# Designing a minibinder for a bacterial DNA polymerase

The binder covers a patch of a bacterial DNA polymerase where a helix displays tryptophans and acidic side chains beside short strands and loops. It is a 63-residue minibinder that meets this surface with its first and third helices.

Target sequence: MQAACRRARAASPVSSEAAQRGELVEQAREAAALLKGRFRAARVVLFGSLAHGAWSGHDSDVDLAVEGVCGDDYWRAWEEVEAIFGRRSVDLIALETASSSLRAAVDRYGVTL

Starting binder: SNYRRRILERIYRSLRRRMKKYGKFDEELVRREFEEIAKKFEETGDMEELKKDPQKKISAIIN

Predicted starting complex, target first:
């Protein structure tokens, strides 16, 4: 029933940076699900260059902010989140301890996950 | 302990990356600030203060 002749090769030369960025954003969504489900995070926000579209493939930063991870669970959460990203380092910022200017920047420019 | 060492390694990487981001990058300064955090943690074992220490260092450096 299907018209099988799909147009063209799919071969847009997708920028490898765009593909990498998309993969990292999906990994950030996985991290948010883990933080909310296992560590009871109330809010997880992607911020930094990955959130703004200024990210480049040579920049290894992944910046996440979290609210509601209690006590020493924060350190275990950071370790588990980093494992999702493999060899890439992740900053996991506890919003409860962030400066007001950092919190404002996260709130204004971040992407809530 | 191995767990505490892994925590301190993450703190070092995060501190270095943030100091570089703000244009106040000097490898010797990063080491000094990190050693203060690490020494305090080794002496006190205070995991809650350890959450705050890197942000305090970053805030002091940009001001």

Nothing here is measured in a laboratory: all structures and effects on binding are computed. Each candidate carries mutations in the binder and is compared with the template, the best design so far.

## The target's tryptophan-bearing helix

Binder Met47, in helix 3, rests on target Asp72 and Trp75. Should methionine 47 to tyrosine bind worse than the template?

Result: Yes, it is predicted to. Tyrosine only grazes both residues, suggesting that its rigid ring fits less well than the flexible methionine.

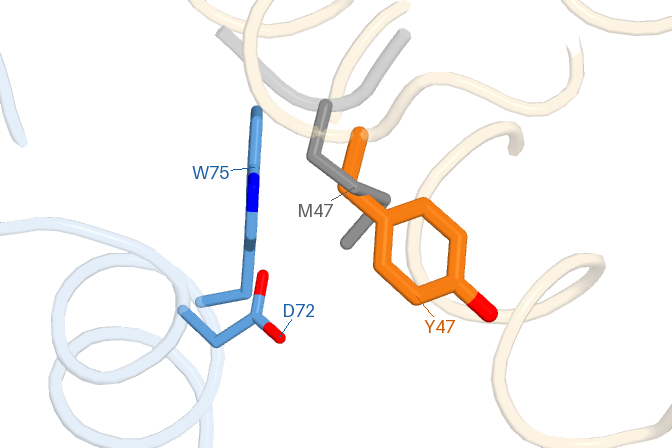
Methionine 47 to tyrosine near target Asp72 and Trp75, with the old side chain gray, the new one orange and target residues blue. Dashes in these pictures mark polar contacts in a single prediction; the discussion ignores those that don't recur across predictions.

Binder Ser14, in helix 1, touches target Trp78 and hydrogen-bonds to Asp91. Is serine 14 to alanine, with methionine 47 to leucine, worth prioritizing?

Result: No, predicted binding falls. Alanine cannot make the hydrogen bond, and leucine keeps target Asp72 but loses Trp75. Either loss could be responsible.

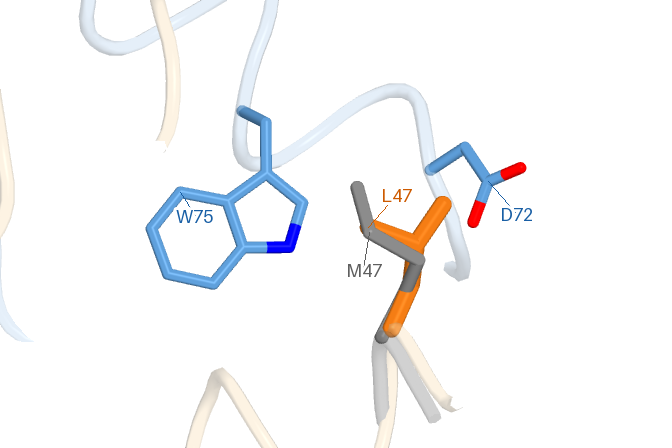
Methionine 47 to leucine near target Asp72 and Trp75.

Binder Arg6, in helix 1, forms a salt bridge with target Glu79. What is the expected outcome of arginine 6 to tyrosine?

Result: Probably much weaker binding. No reliable bound arrangement emerges, so the lost charge pairing is only a plausible explanation.

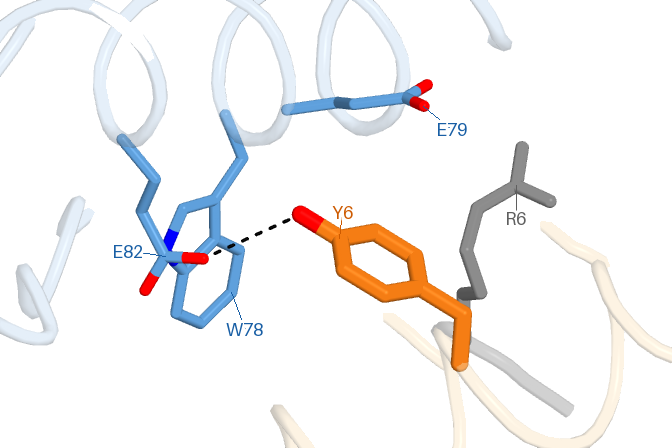
Arginine 6 to tyrosine near target Trp78, Glu79 and Glu82.

Glutamine is polar and flexible but uncharged. How does arginine 6 to glutamine, at that same salt bridge, affect the favourability of binding?

Result: Predicted favourability drops sharply, again without a trustworthy placement of the binder. Both neutral replacements fare badly, which suggests that the positive charge matters.

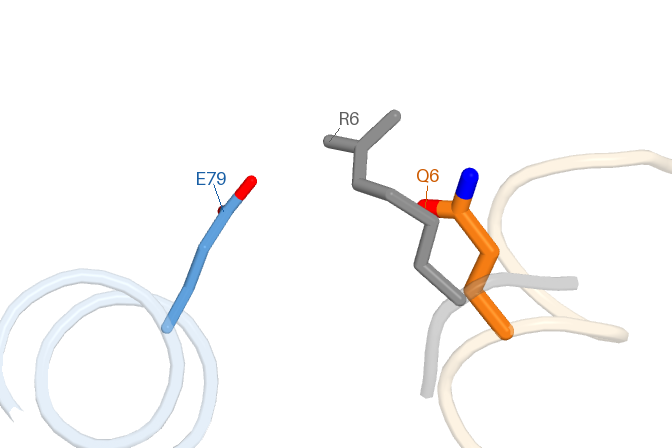
Arginine 6 to glutamine near target Glu79.

Binder Arg18 pairs with target Asp91, while binder Lys51 lies against target Tyr74 and Trp75 and hydrogen-bonds to the Gly71 backbone. Would arginine 18 to phenylalanine, with lysine 51 to alanine, bind worse?

Result: Yes, according to the prediction. Phenylalanine meets target Asp91 and Ile93, and alanine meets Gly71 and Trp75, but both polar links vanish. Binder Met47 and Leu50 also leave target Trp75, which may add to the cost.

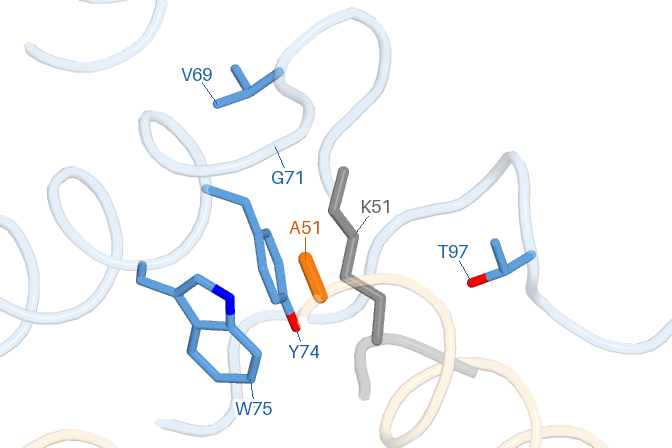
Lysine 51 to alanine near target Gly71, Tyr74 and Trp75.

## The aromatic patch and neighbouring strand

Binder Pro54, in helix 3, has no lasting contact with the target. Does proline 54 to phenylalanine deserve priority?

Result: Yes, predicted binding rises greatly, and this becomes the template. The new ring packs against target Trp78, probably burying more hydrophobic surface. Removing a proline may also steady the helix.

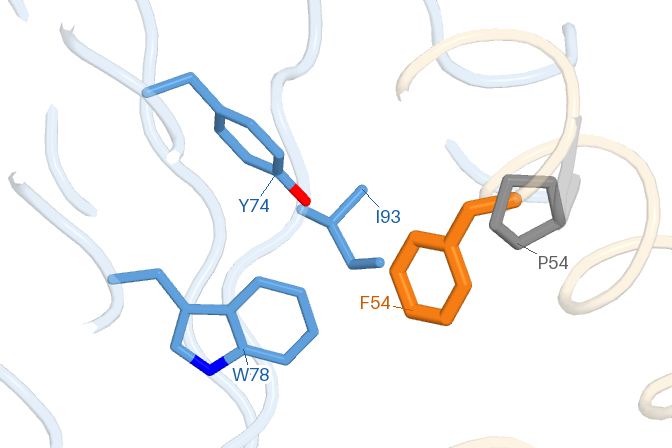
Proline 54 to phenylalanine near target Tyr74, Trp78 and Ile93.

In helix 3, binder Leu50 sits on target Trp75, and binder Ile58 brushes target Ile93. What should we expect from leucine 50 to glycine with isoleucine 58 to glutamine?

Result: Probably greatly diminished binding. Glutamine hydrogen-bonds to target Asp91 and packs against Ile93, but glycine hardly reaches Trp75. Glycine also destabilizes helices, making it the likelier cause, though neither mutation is tried alone.

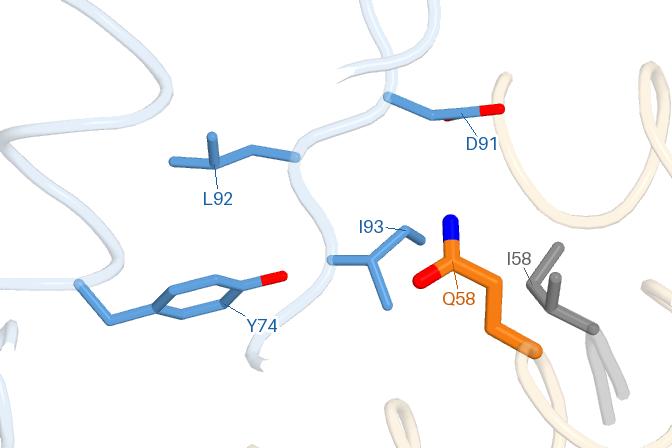
Isoleucine 58 to glutamine near target Asp91, Leu92 and Ile93.

Binder Lys51 now lies against target Tyr74, Trp75 and Thr97. How does lysine 51 to glutamine affect the favourability of binding?

Result: It is predicted to stay about the same, and the template stands. Glutamine keeps both aromatic contacts and hydrogen-bonds to the target's Gly71 backbone, so a charge seems unnecessary here.

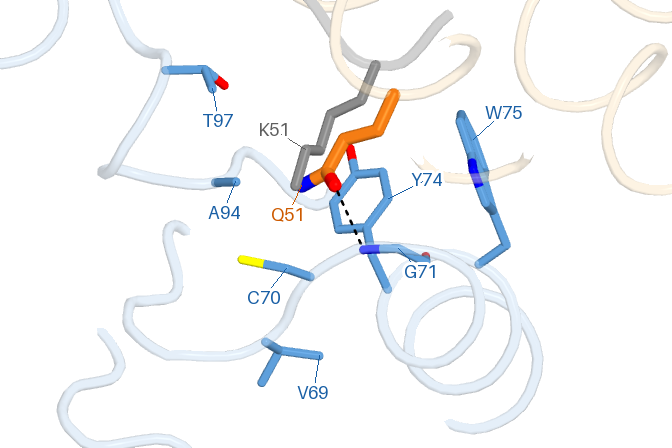
Lysine 51 to glutamine near target Gly71, Tyr74, Trp75 and Thr97.

In helix 1, binder Arg10 touches target Trp78 and forms salt bridges with Glu79 and Glu82. Binder Arg17 pairs with target Asp61 and Asp91 and hydrogen-bonds to Ser89. Should arginine 10 to asparagine, with arginine 17 to tyrosine, bind worse?

Result: Yes, weaker binding is predicted. Asparagine retains only target Trp78, while tyrosine lies against the aspartates and hydrogen-bonds to Asp63. That apparently cannot replace the salt bridges.

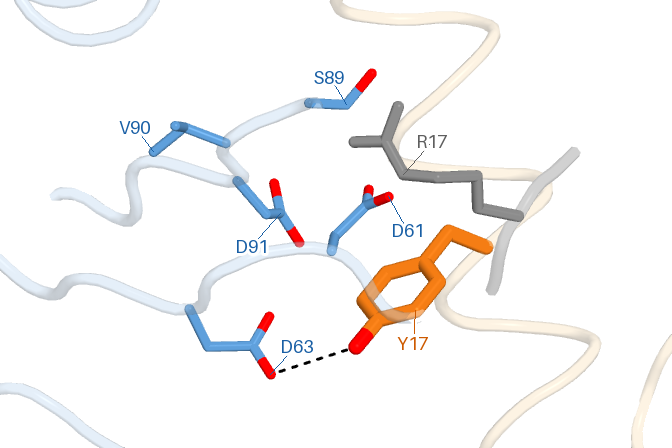
Arginine 17 to tyrosine near target Asp61, Asp63, Ser89 and Asp91.

Binder Met47 covers target Asp72 and Trp75, and binder Glu48 skims target Gly71 and Thr97. Should we prioritize methionine 47 to lysine with glutamate 48 to arginine?

Result: No, modelled binding falls. Lysine keeps the packing and adds a salt bridge to target Asp72, while arginine makes little contact. Binder Lys51 and Lys52 leave target Thr97, but the contacts do not clearly explain the decline.

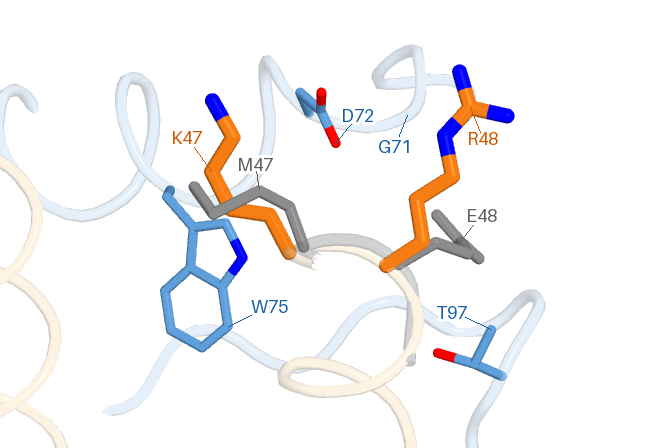
Methionine 47 to lysine and glutamate 48 to arginine near target Gly71, Asp72, Trp75 and Thr97.

## The loops and the acidic rim

Binder Lys51 touches target Tyr74, Trp75 and Thr97. Binder Gln55, a turn along, packs against target Ile93 and Ala94 and hydrogen-bonds to Tyr74, Ala94 and Thr97. What is expected of lysine 51 to glutamine with glutamine 55 to methionine?

Result: Probably improved binding, and both mutations enter the template. Gln51 again bonds to the target's Gly71 backbone, and methionine spreads over Ile93, Ala94, Thr97 and Ala98. Since Gln51 alone changes little, methionine's nonpolar packing probably supplies the gain.

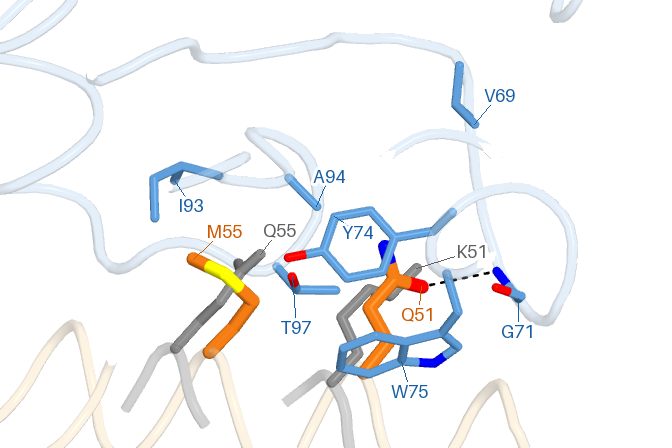
Glutamine 55 to methionine and lysine 51 to glutamine near target Gly71, Tyr74, Ile93, Ala94 and Thr97.

Binder Arg10 still touches target Trp78 and bridges Glu79 and Glu82. What does arginine 10 to histidine do to the favourability of binding?

Result: It goes down in the prediction. Histidine touches target Trp78 and Glu82 but makes neither salt bridge, probably because it is shorter and mostly uncharged.

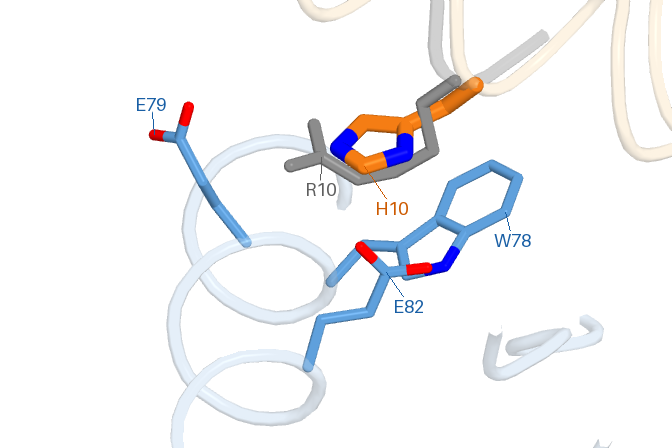
Arginine 10 to histidine near target Trp78, Glu79 and Glu82.

Binder Ser14 hydrogen-bonds to target Asp91, and binder Gln51 to the target's Gly71 backbone. Would serine 14 to valine, with glutamine 51 to leucine, bind worse?

Result: Yes, that is the prediction. Valine keeps serine's contact with target Trp78, and leucine adds one with Cys70, but neither side chain can hydrogen-bond. Either lost bond may explain the drop.

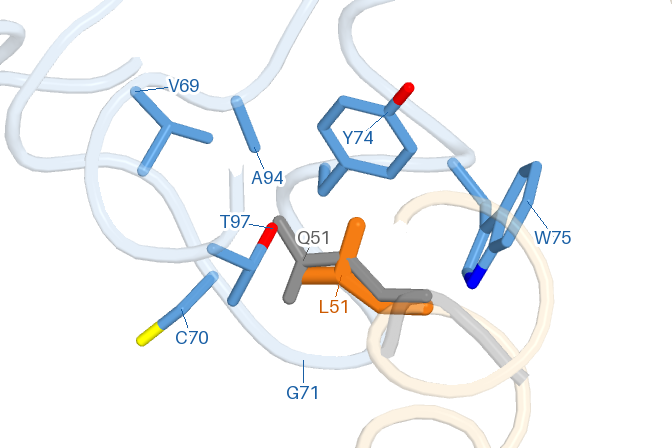
Glutamine 51 to leucine near target Cys70, Gly71, Tyr74 and Trp75.

Binder Arg18 pairs with target Asp63 and Asp91, while binder Ser59, in helix 3, touches target Ser99 and bonds to its backbone. Should arginine 18 to methionine, with serine 59 to asparagine, take priority?

Result: Yes, predicted binding rises, and both are carried forward. Asparagine hydrogen-bonds to the backbone of target Thr97 and Ser99. Methionine packs against target Asp91, which gains a salt bridge from binder Lys21, perhaps compensating for the arginine. The credit cannot be divided.

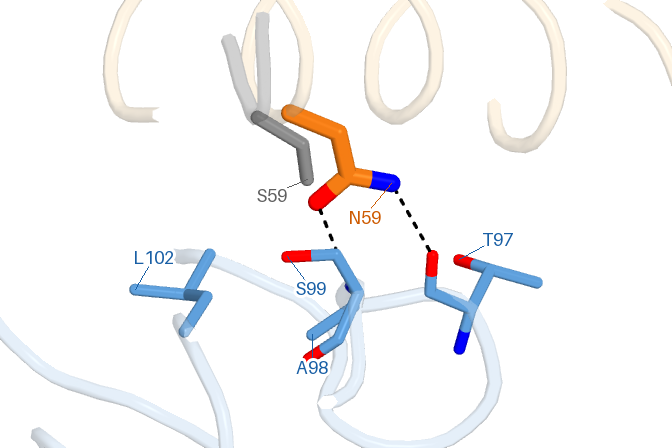
Serine 59 to asparagine near target Thr97, Ala98, Ser99 and Leu102.

## The centre and edges of the patch

Binder Ile7, in helix 1, rests on target Trp75, and binder Phe54 on target Trp75 and Trp78. What is the likely outcome of isoleucine 7 to methionine with phenylalanine 54 to histidine?

Result: Probably diminished binding. Both new residues keep the same partners, so contacts say little here. The more polar histidine may suit the tryptophans less, though methionine could contribute.

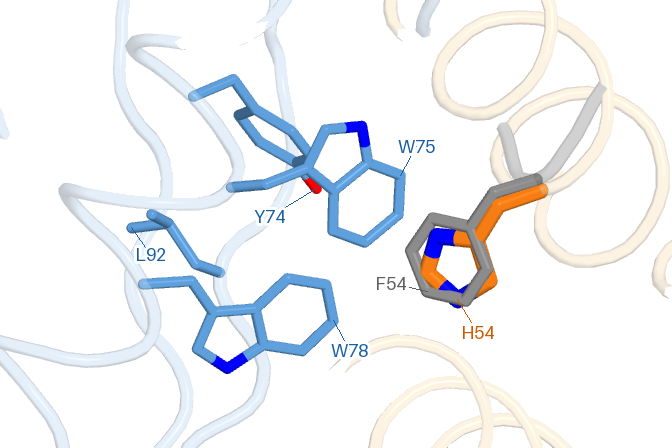
Phenylalanine 54 to histidine near target Tyr74, Trp75 and Trp78.

Binder Arg17 pairs with target Asp61 and Asp91, and binder Gln51 bonds to the backbone of target Val69 and Gly71. How does favourability respond to arginine 17 to glutamine with glutamine 51 to phenylalanine?

Result: The computed favourability declines. Gln17 scarcely reaches the aspartates, and Phe51 packs widely but loses the backbone bonds. The added packing seems not to repay these polar losses.

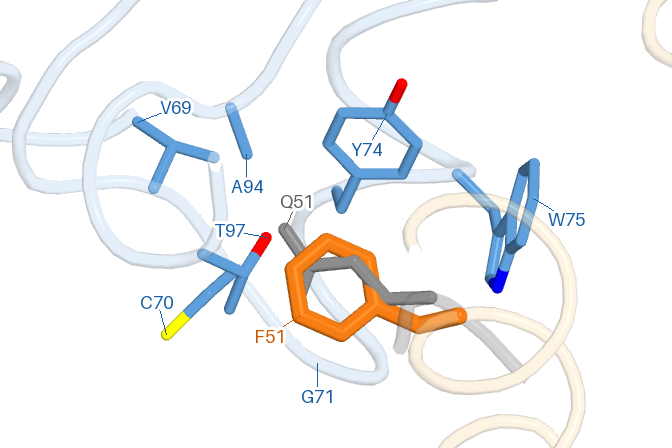
Glutamine 51 to phenylalanine near target Val69, Gly71, Tyr74 and Trp75.

Binder Lys21, in helix 1, bridges target Asp63 and Asp91, and binder Asn59 bonds to the backbone of target Thr97 and Ser99. Should lysine 21 to leucine, with asparagine 59 to histidine, bind worse?

Result: Yes, it is expected to. Leucine finds no stable partner, and histidine merely rests on target Thr97. Losing either set of polar links could account for this.

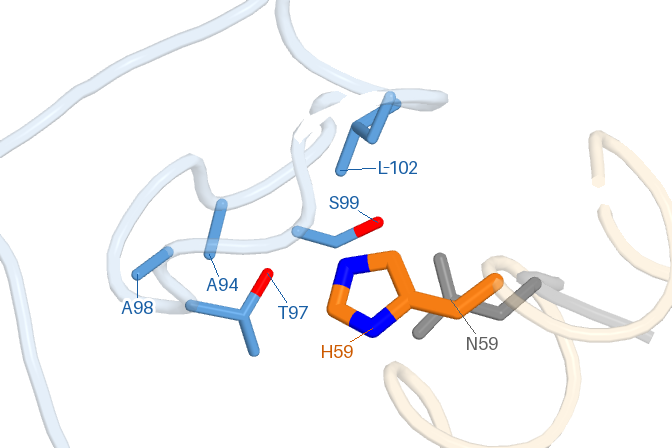
Asparagine 59 to histidine near target Thr97, Ala98 and Ser99.

Binder Ile62, at the end of helix 3, packs against target Leu102. Is there reason to prioritize isoleucine 62 to valine?

Result: Not particularly, as predicted binding is about unchanged, and the template stays. Valine still reaches target Leu102, so the extra carbon seems dispensable.

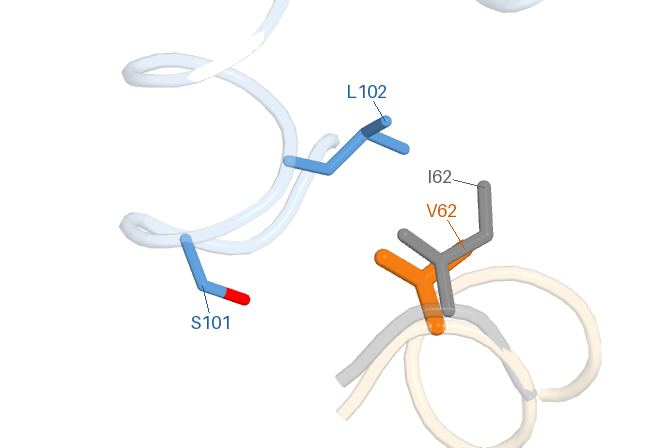
Isoleucine 62 to valine near target Ser101 and Leu102.

## What this target wants

The best design carries Met18, Gln51, Phe54, Met55 and Asn59. It is predicted to bind far better than the starting binder, with a confidently modelled interface.

Final binder: SNYRRRILERIYRSLRRMMKKYGKFDEELVRREFEEIAKKFEETGDMEELQKDFMKKINAIIN

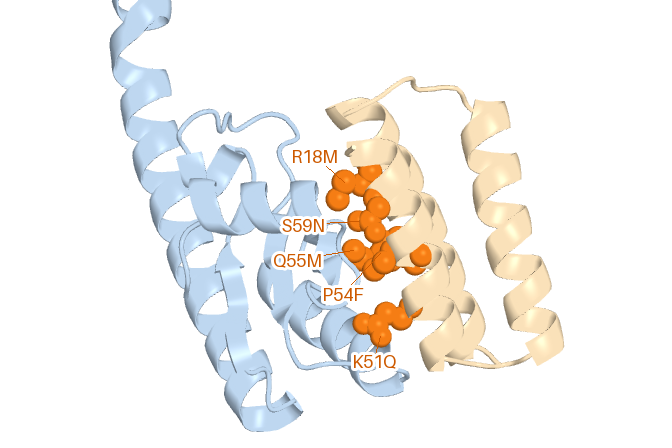
The final complex, with the target pale blue, the binder pale orange and side chains that differ from the start as orange spheres.

The predictions favor a hydrophobic centre. Binder Phe54, the clearest single gain, covers target Trp75 and Trp78, while binder Ile7, Ile11, Met47 and Leu50 surround Trp75. Binder Met55 covers the target's Ile93 to Ala98 stretch, and either isoleucine or valine serves at binder position 62.

Around that centre, they favor long, positive side chains: binder Arg6 and Arg10 facing target Glu79 and Glu82, and binder Arg17 and Lys21 facing the target's aspartates. They also favor hydrogen-bonding residues at binder Ser14, Gln51 and Asn59. Support for positions 14, 17, 21 and 59, and for polarity at 51, comes only from paired mutations.

The predictions argue against neutral replacements for binder Arg6 or Arg10, tyrosine at 47 and, less certainly, glycine at 50 or histidine at 54. Salt bridges need not be pursued everywhere: the candidate adding one at binder position 47 is predicted to bind worse, while the best design does without Arg18.